Substitutions in a minibinder against a 16S rRNA methyltransferase

The target is the 16S rRNA (cytosine(1402)-N(4))-methyltransferase of Alphaproteobacteria, or possibly one domain of it.

Target sequence: MVREAFDNSARHFDRLRRRLVPRFDDFYGSVLELLEDHLCDEPVHCLDLGAGTGLLSELVLDRFPQASLTAIDVAEKMAEQARLRLTRFGERVRIKVADYRHMDLPNPVGAVVSALSIHHLADGEKRSLFRRIHDALLPGGLFINADQSLAPAPAAERAYHARWLADVRASALGEQDLAVALERSRRDRNALMTDQVAWLHEAGFAVADVAWKRYRFTVFWARKR

Starting binder sequence: MTKEEAFQEFKKYFKEQSKNVPNMDMSDEEYRRLFEILYKGKSSPEEFVENLDFSYVYFMLAQ

This is the structural model for those sequences.
């Protein structure tokens, strides 16, 4: 009963995510490709910041059998979903209910990943978090953030929004789900792509770049010296 | 119960479920907009309240 109810909810949330995130496979695939390209074959401990239902955590743990991971989310209801999803990885995964804006991050770690979480933070919170991520990483460690960026001008932002709407409507997302998603967008704190790259450099990362972008959806990566 | 009573129940429920979750502080206007979206298509205020689902709402808002 609990397992069956979880499996139904997880499939529902996963379908919603695929409909809400255009080019879902490219977006999440870029994170995995960056990890493959820049991580050693040796065991590595990863953080997933704002892990939600554990989707990105699962993708990392499946792709990298030598990896272990701490999944961090502030919402107990999301952590419950992540625990059920990730139970098959046993001791390779820990789930932590915490606000990553204000906690001491586990350290040292080999990689930090995040998907669709950091764009909720105010600019000062983003800058502070990037410094704290840099401090938590081992030398040569990697930060990858699959997220949203603000368009550089109002007309560009209208185009970003229109593209997202077109993609979502083509995905057969239900009208109630779309209306809730539109209400969500009012809470976004997207920052410019160029500001976020600059803030990663300010935090001390030797490399900071964008590996993939399609309108607002942006995959940042940064490497500690 | 009335629709307005359902709105007050929704607001109470959501505040309790989100009390330890940052960035979920919502104005009355934000609560009203979300309530109207979720209430649409419900057959009664009682049906709405019985089917409140914080996990769905949080998932959608946290994207």
């Amino acid at each position: 009963m609990v397992r069956e109810a979880f499996d139904n909810s997880a499939r529902h949330f996963d379908r919603l995510r695929r409909r809400l995130v255009p080019r879902f496979d490219d977006f999440y695939g870029s994170v995995l490709e960056l990890l493959e390209d820049h991580l050693c074959d040796e065991p590595v401990h990863c953080l997933d910041l704002g892990a939600g239902t554990g989707l990105l955590s699962e993708l990392v743990l499946d792709r990298f059998p030598q990896a272990s991971l701490t999944a961090i989310d502030v919402a107990e209801k999301m952590a419950e979903q992540a625990r059920l999803r990730l139970t098959r990885f046993g001791e390779r995964v820990r789930i932590k209910v915490a606000d990553y804006r204000h906690m001491d991050l586990p350290n040292p770690v080999g990689a930090v990943v995040s998907a669709l979480s950091i764009h909720h933070l105010a600019d000062g919170e983003k800058r502070s978090l990037f410094r704290r991520i840099h401090d938590a990483l081992l030398p040569g460690g990697l930060f990858i953030n699959a997220d949203q960026s603000l368009a550089p001008a109002p007309a560009a932002e209208r185009a970003y929004h229109a593209r997202w709407l077109a993609d979502v409507r083509a995905s057969a997302l239900g009208e109630q789900d779309l209306a809730v998603a539109l209400e969500r967008s009012r809470r976004d704190r997207n920052a410019l792509m160029t500001d976020q790259v600059a803030w990663l450099h300010e935090a001390g990362f030797a490399v900071a770049d964008v590996a993939w972008k399609r309108y607002r959806f942006t995959v940042f990566w940064a490497r500690k010296r | 119960m009335t629709k307005e009573e359902a709105f007050q129940e929704f607001k109470k429920y959501f505040k309790e479920q989100s009390k330890n979750v940052p960035n979920m502080d919502m104005s009355d206007e934000e609560y009203r907009r979300l309530f109207e979206i979720l209430y649409k298509g419900k057959s009664s205020p009682e049906e709405f309240v019985e089917n409140l689902d914080f996990s769905y709402v949080y998932f959608m808002l946290a994207q």

All structures and binding changes here are computed predictions, and none has been confirmed by measurement.

The first mutant carries Pro22Val and Tyr58Trp in the binder, and the predicted verdict is essentially unchanged binding. Val22, in a loop, keeps proline's contact with target Arg101 but loses target Val74. Trp58, in helix 3, still covers target Ala75 and Met78 and also reaches Lys77. The trade appears even, and the starting design remains the current lead.

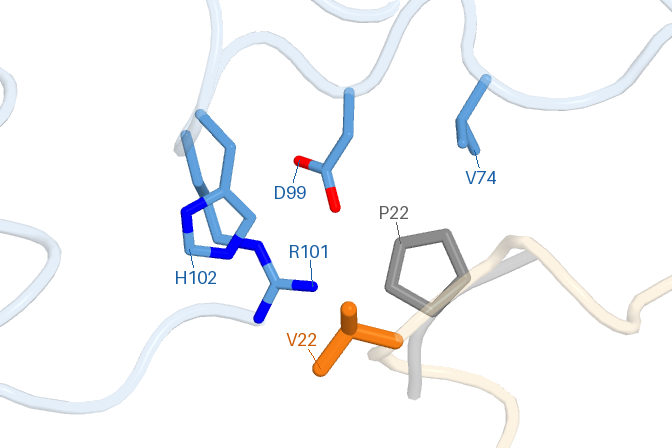
Pro22Val near target Val74 and Arg101, with the old side chain gray, the new one orange and target residues blue. Here and below, any dashes link polar atoms that lie close in one sampled model; the discussion ignores those that don't recur across predictions.

Binding is next examined for Asn23Gly with Ala62Ser, and the computed result is a gain. Gly23 gives up a hydrogen bond to target Arg101 but keeps the backbone bond to target Arg187, perhaps in a more relaxed loop. Ser62, like alanine, only grazes target Leu116 and His120. Binder Ile37 and Leu61 now reach target Glu183. Neither substitution can be credited alone, and both pass into the current lead.

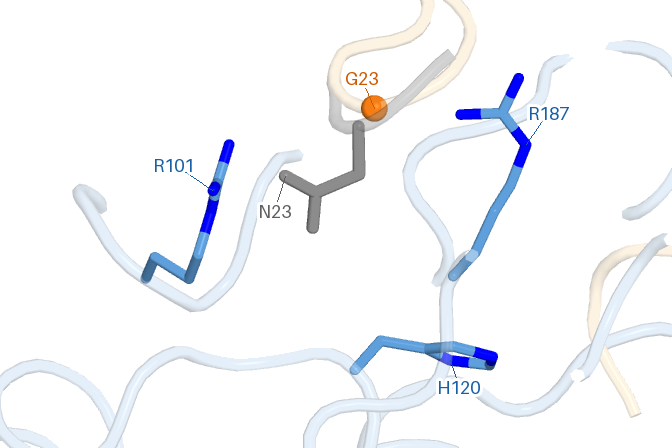
Asn23Gly beside target Arg101, His120 and Arg187.

The binder is changed by Ile37Tyr and Phe54Trp, and what follows is severe predicted impairment. Ile37, in helix 2, fits against target Ala179 and Glu183, while Phe54 rests on target Lys77. The mutant has no reliable pose, so crowding by the larger rings is only a guess. Both are dropped.

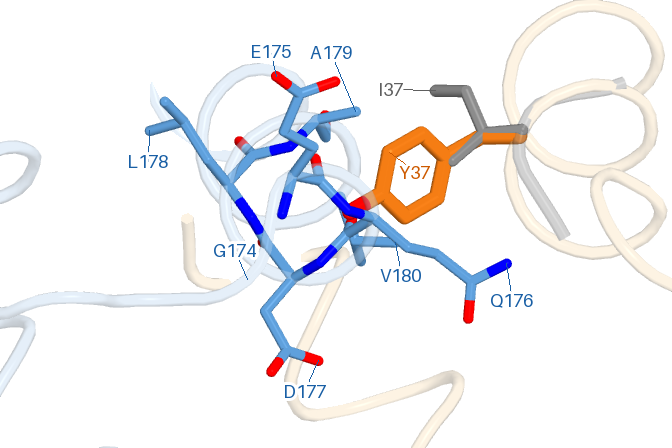
Ile37Tyr overlaid on the earlier pose, near target Gln176, Ala179 and Val180.

Judged against the current lead, Tyr58Leu with Phe59Leu confers greatly diminished predicted binding. Leu58 keeps target Met78 but loses Ala75, and Leu59 keeps target Phe13 and Leu16 but loses Arg17. Leucine probably covers this surface less fully than the rings do, and the pair is discarded.

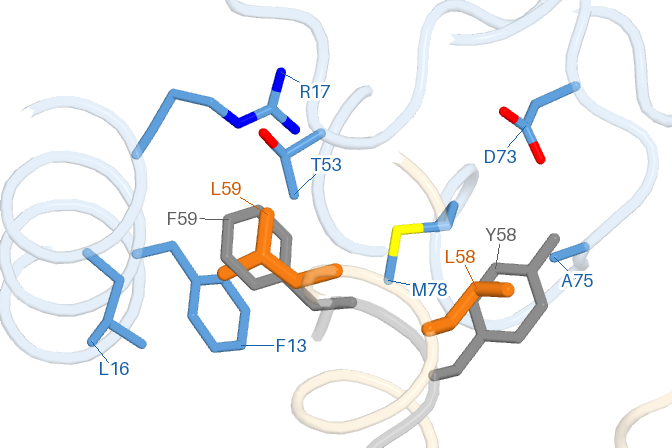
Tyr58Leu and Phe59Leu among target Phe13, Leu16, Arg17, Ala75 and Met78.

The binder is altered by Asp25Tyr, Tyr56Trp, Met60His and Gln63Trp, and its modelled grip loosens greatly. Tyr25 gains a backbone hydrogen bond to target Arg187, but Trp56 loses the bond to target Asp177, and Trp63 those to target Arg17 and Arg184. Met60 nestles among target Leu16, Leu20, Val180 and Ala181, a nonpolar patch that the more polar histidine hardly reaches. None is kept.

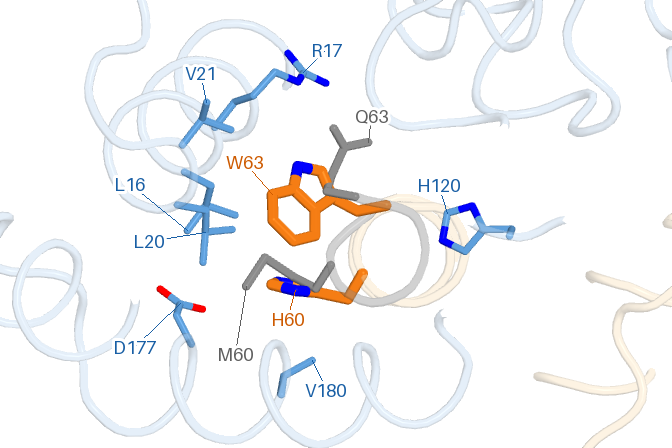
Met60His and Gln63Trp near target Leu16, Arg17, Leu20, His120 and Val180.

The predicted verdict on Gln17Tyr, Gly23Ala, Arg33Leu and Ser55Gly is reduced binding. Tyr17 adds contacts with target Glu4 and Lys77, and Ala23 keeps its backbone bond. However, Leu33 cannot form arginine's salt bridge to target Glu183, and Gly55 may destabilize helix 3. The current lead stands.

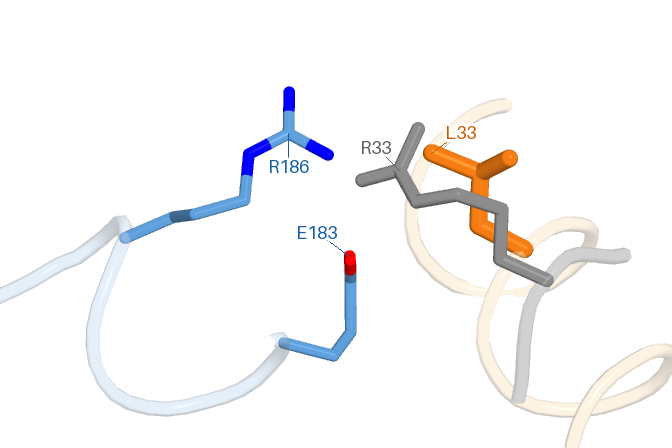
Arg33Leu beside target Glu183 and Arg186.

For Lys42Arg with Phe59Leu, the computed result is a large loss relative to the current lead. Arg42 gives up a marginal contact with target Gln176, while Leu59 retains target Phe13 but loses Leu16 and Arg17. Phe59Leu recurs in a much weaker prediction, suggesting that the ring matters, although it is never changed alone. Both are rejected.

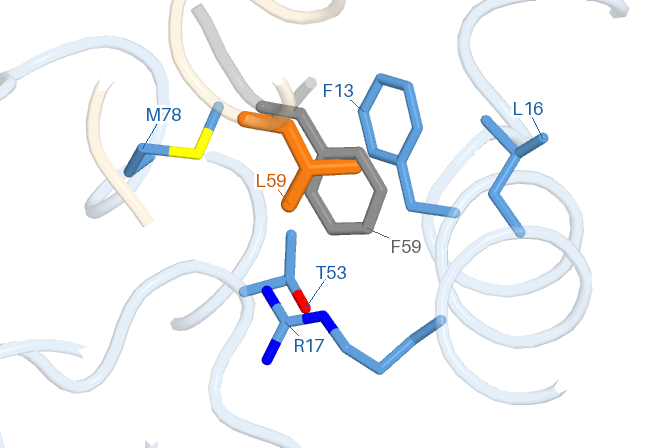
Phe59Leu near target Phe13, Leu16 and Arg17.

Asn20Asp, Pro22Asn, Lys40Leu and Leu61Arg bring severe predicted impairment and are set aside. No dependable pose emerges to explain why. In the current lead, binder residues 20 and 40 are peripheral, Pro22 lies against target Val74 and Arg101, and Leu61 against target Glu183 and Arg184. Arg61 might be repelled by that arginine.

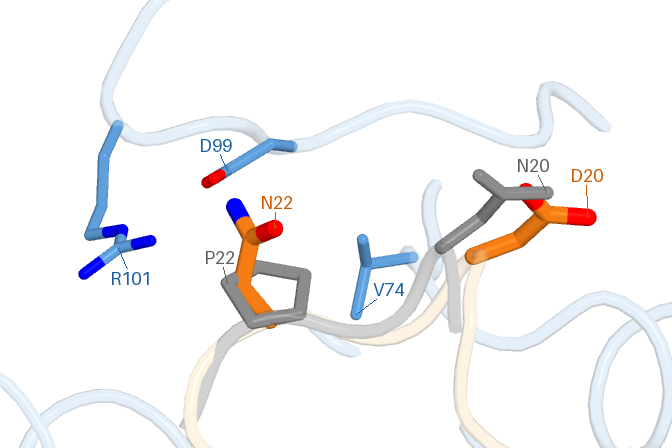
Asn20Asp and Pro22Asn overlaid on the earlier pose, near target Val74, Asp99 and Arg101.

Against the current lead, Leu38Ile with Ser62Asp confers much poorer predicted binding and is not retained. Ile38, like leucine, only skims target Gln176 and Val180. Asp62 moves against target His120, and binder Leu61 loses target Glu183. Partly burying a charge could be costly, but these small contact changes do not explain so large a loss.

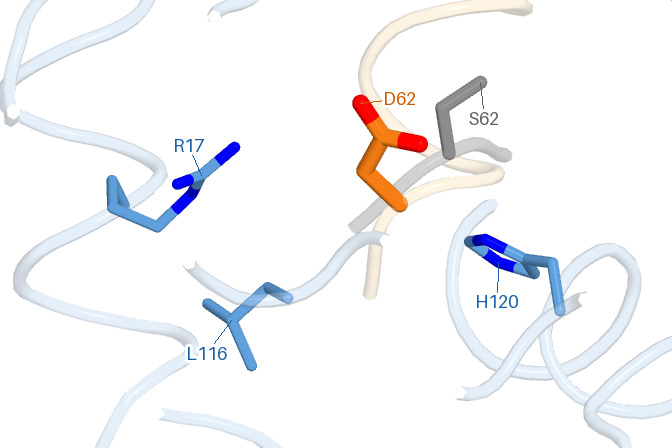
Ser62Asp near target Arg17, Leu116 and His120.

The binder is altered by Gln17Ala, Val57Ile, Tyr58Gln and Gln63Asn, and its modelled grip tightens. The pose shifts, giving helix 3 new partners. Position 57, previously without steady contact, now sets isoleucine against target Phe13, Met78 and Gln81, a largely nonpolar site. Gln58 moves to target Leu16 and Val180 and hydrogen bonds to Asp177. Asn63 trades bonds to target Arg17 and Arg184 for one to Asp188, while Ala17 stays peripheral. The gain belongs to the set, which is carried into the current lead.

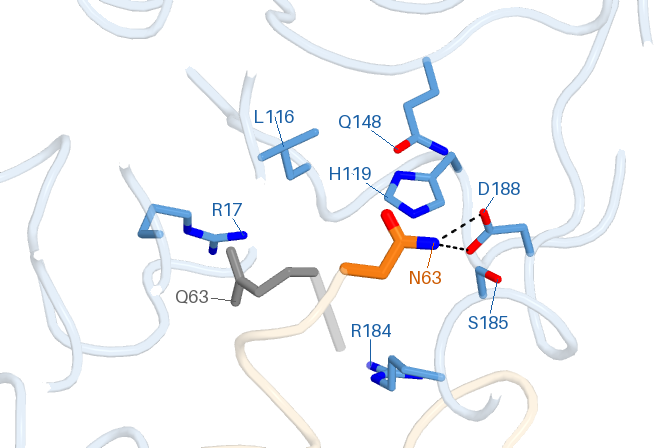
Gln63Asn near target Arg17, Arg184, Ser185 and Asp188.

The predicted verdict on Asn20Asp, Met26Phe, Arg33Ser and Leu38Phe is sharply reduced binding. In a shifted pose, Asp20 loses the backbone bond to target Arg101, and Ser33 loses the salt bridge to target Glu183. Phe26 meets target Arg187 and Phe38 adds target Gln176, but this extra packing apparently does not compensate. All are dropped.

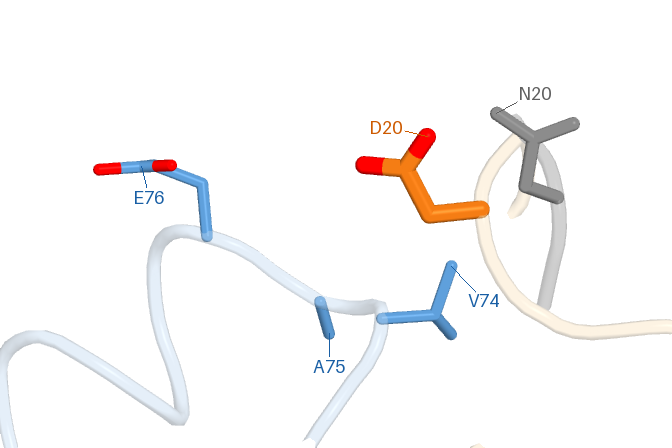
Asn20Asp near target Val74, Ala75 and Glu76, with the old binder overlaid on the new pose.

For Val21Glu with Met24Asp, the computed result is a large loss, and the current lead stands. Glu21 still touches target Val74 but brings its negative charge close to target Asp73, a likely repulsion. Asp24, like methionine, makes little contact. The pose shifts, and binder Asp53 loses its salt bridge to target Lys77.

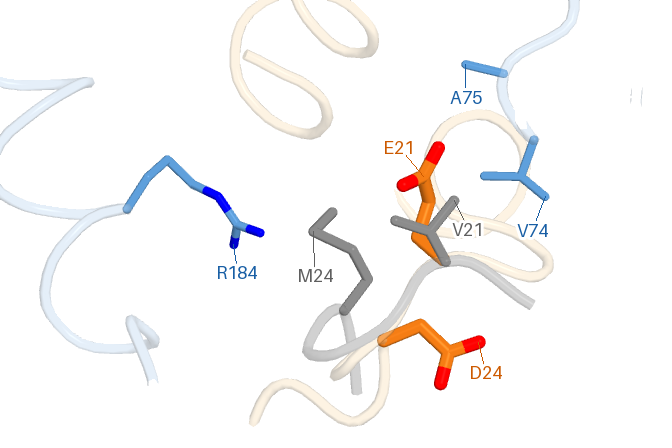
Val21Glu and Met24Asp near target Val74, Ala75 and Arg184.

The binder is changed by Val21Thr, Gln58Tyr, Ser62Phe and Asn63Arg, and predicted binding is impaired. The pose shifts, and Thr21 adds target Ala75. Tyr58 returns to target Ala75 and Met78, while Phe62 leaves serine's snug place by target Val180 and Ala181. Arg63 gives up target Asp188 for a salt bridge to Asp73 and several hydrogen bonds. Attractive new contacts need not outweigh those surrendered, and the set is discarded.

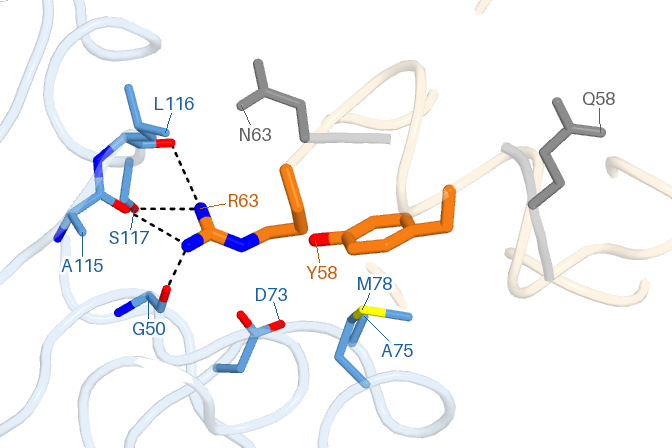
Gln58Tyr and Asn63Arg near target Gly50, Asp73, Ala75 and Met78, with the old binder overlaid on the new pose.

Judged against the current lead, Asp25Tyr, Leu38Ala, Tyr56Gln and Met60Glu confer greatly diminished predicted binding. Asp25 is peripheral, but Leu38, Tyr56 and Met60 cover target Val180, Lys77 and Met78 respectively. Smaller or more polar side chains plausibly weaken this packing, though no trustworthy pose is available to show it. None is kept.

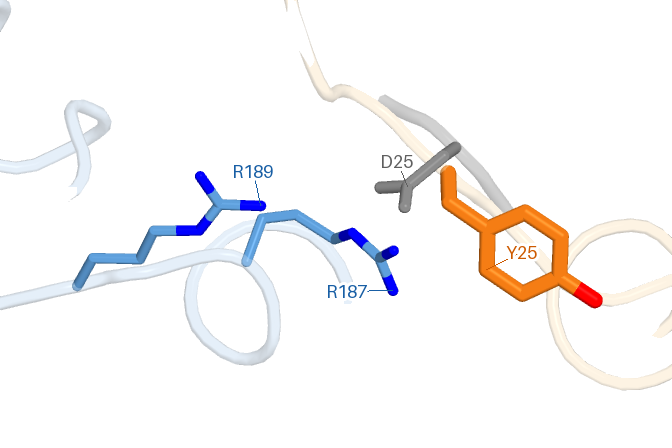
Asp25Tyr overlaid on the earlier pose, near target Arg187 and Arg189.

With Met26Phe, Arg33Ser, Gln58Leu and Asn63Arg, the modelled grip loosens greatly and the pose shifts. Phe26 meets target Arg187, while Ser33 reduces the salt bridge with target Glu183 to a hydrogen bond. Leu58 cannot hydrogen bond to target Asp177 and moves to Lys77. Arg63 again swaps target Asp188 for Asp73. The current lead is unchanged.

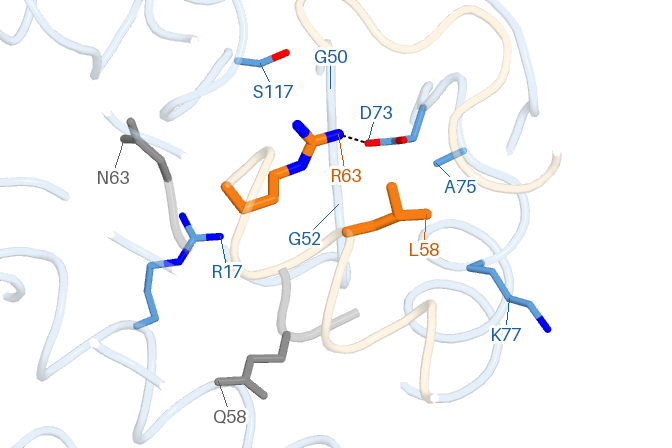
Gln58Leu and Asn63Arg near target Gly50, Asp73 and Lys77.

The predicted verdict on Met26Gly, Leu34Phe, Met60Arg and Asn63Arg is sharply reduced binding. Gly26 loses a faint contact with target Arg187, and Phe34 extends to target Arg184. Arg60 pairs with target Asp73 but sits near the like charge of Arg184, while Arg63 loses the bond to target Asp188. Repulsion and the missing bond may both contribute, and the mutant is rejected.

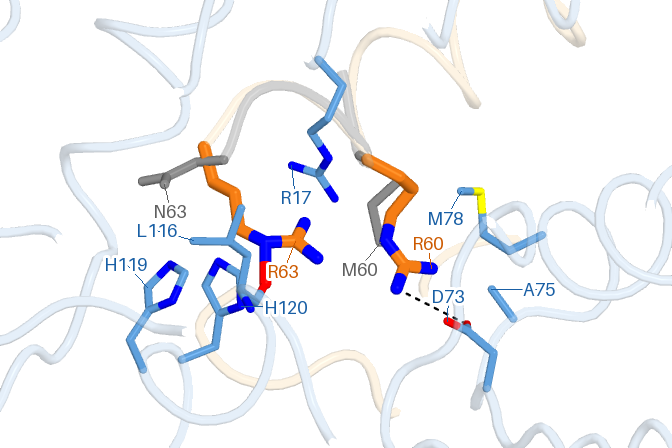
Met60Arg and Asn63Arg near target Asp73, Met78 and His120.

The best design overall combines Gln17Ala, Asn23Gly, Val57Ile, Tyr58Gln, Ala62Ser and Gln63Asn. It has a confidently modelled interface and is predicted to bind far better than the starting design.

Final binder sequence: MTKEEAFQEFKKYFKEASKNVPGMDMSDEEYRRLFEILYKGKSSPEEFVENLDFSYIQFMLSN

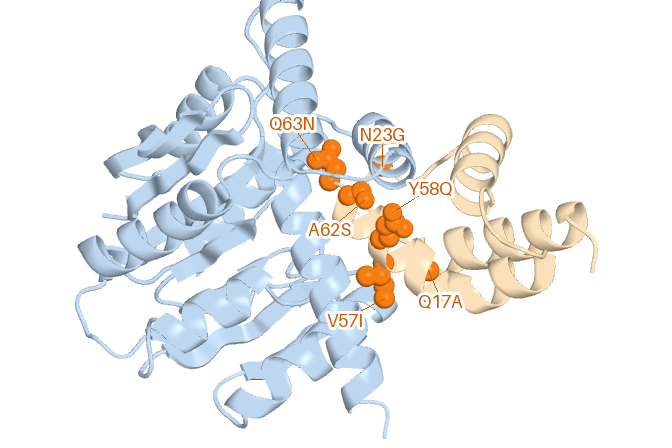
The final complex, with the target pale blue, the binder pale orange and side chains that differ from the start as orange spheres.

Against this target, the predictions favor a binder whose helix 3 combines nonpolar packing with compact polar groups. Ile57, Met60 and Leu61 gather around target Met78, and aromatic Phe54 and Phe59 lie against target Phe13 and Val180 respectively. Gln58 and Asn63 hydrogen bond to target Asp177 and Asp188, and small Ser62 fits beside target Ala181. In helix 2, Ile37 and Leu38 cover target Val180, while Glu30 and Arg33 complement the charges of target Arg187 and Glu183. In the loop, Val21 and Pro22 meet target Val74 and Arg101, followed by a flexible Gly23.

The predictions disfavor mutants that remove Arg33, put leucine at 59, place an acid at 20 or 21, make 60 polar or charged, or add bulk or charge at 62 or 63. Because these substitutions always come with others, each is a caution rather than an isolated effect.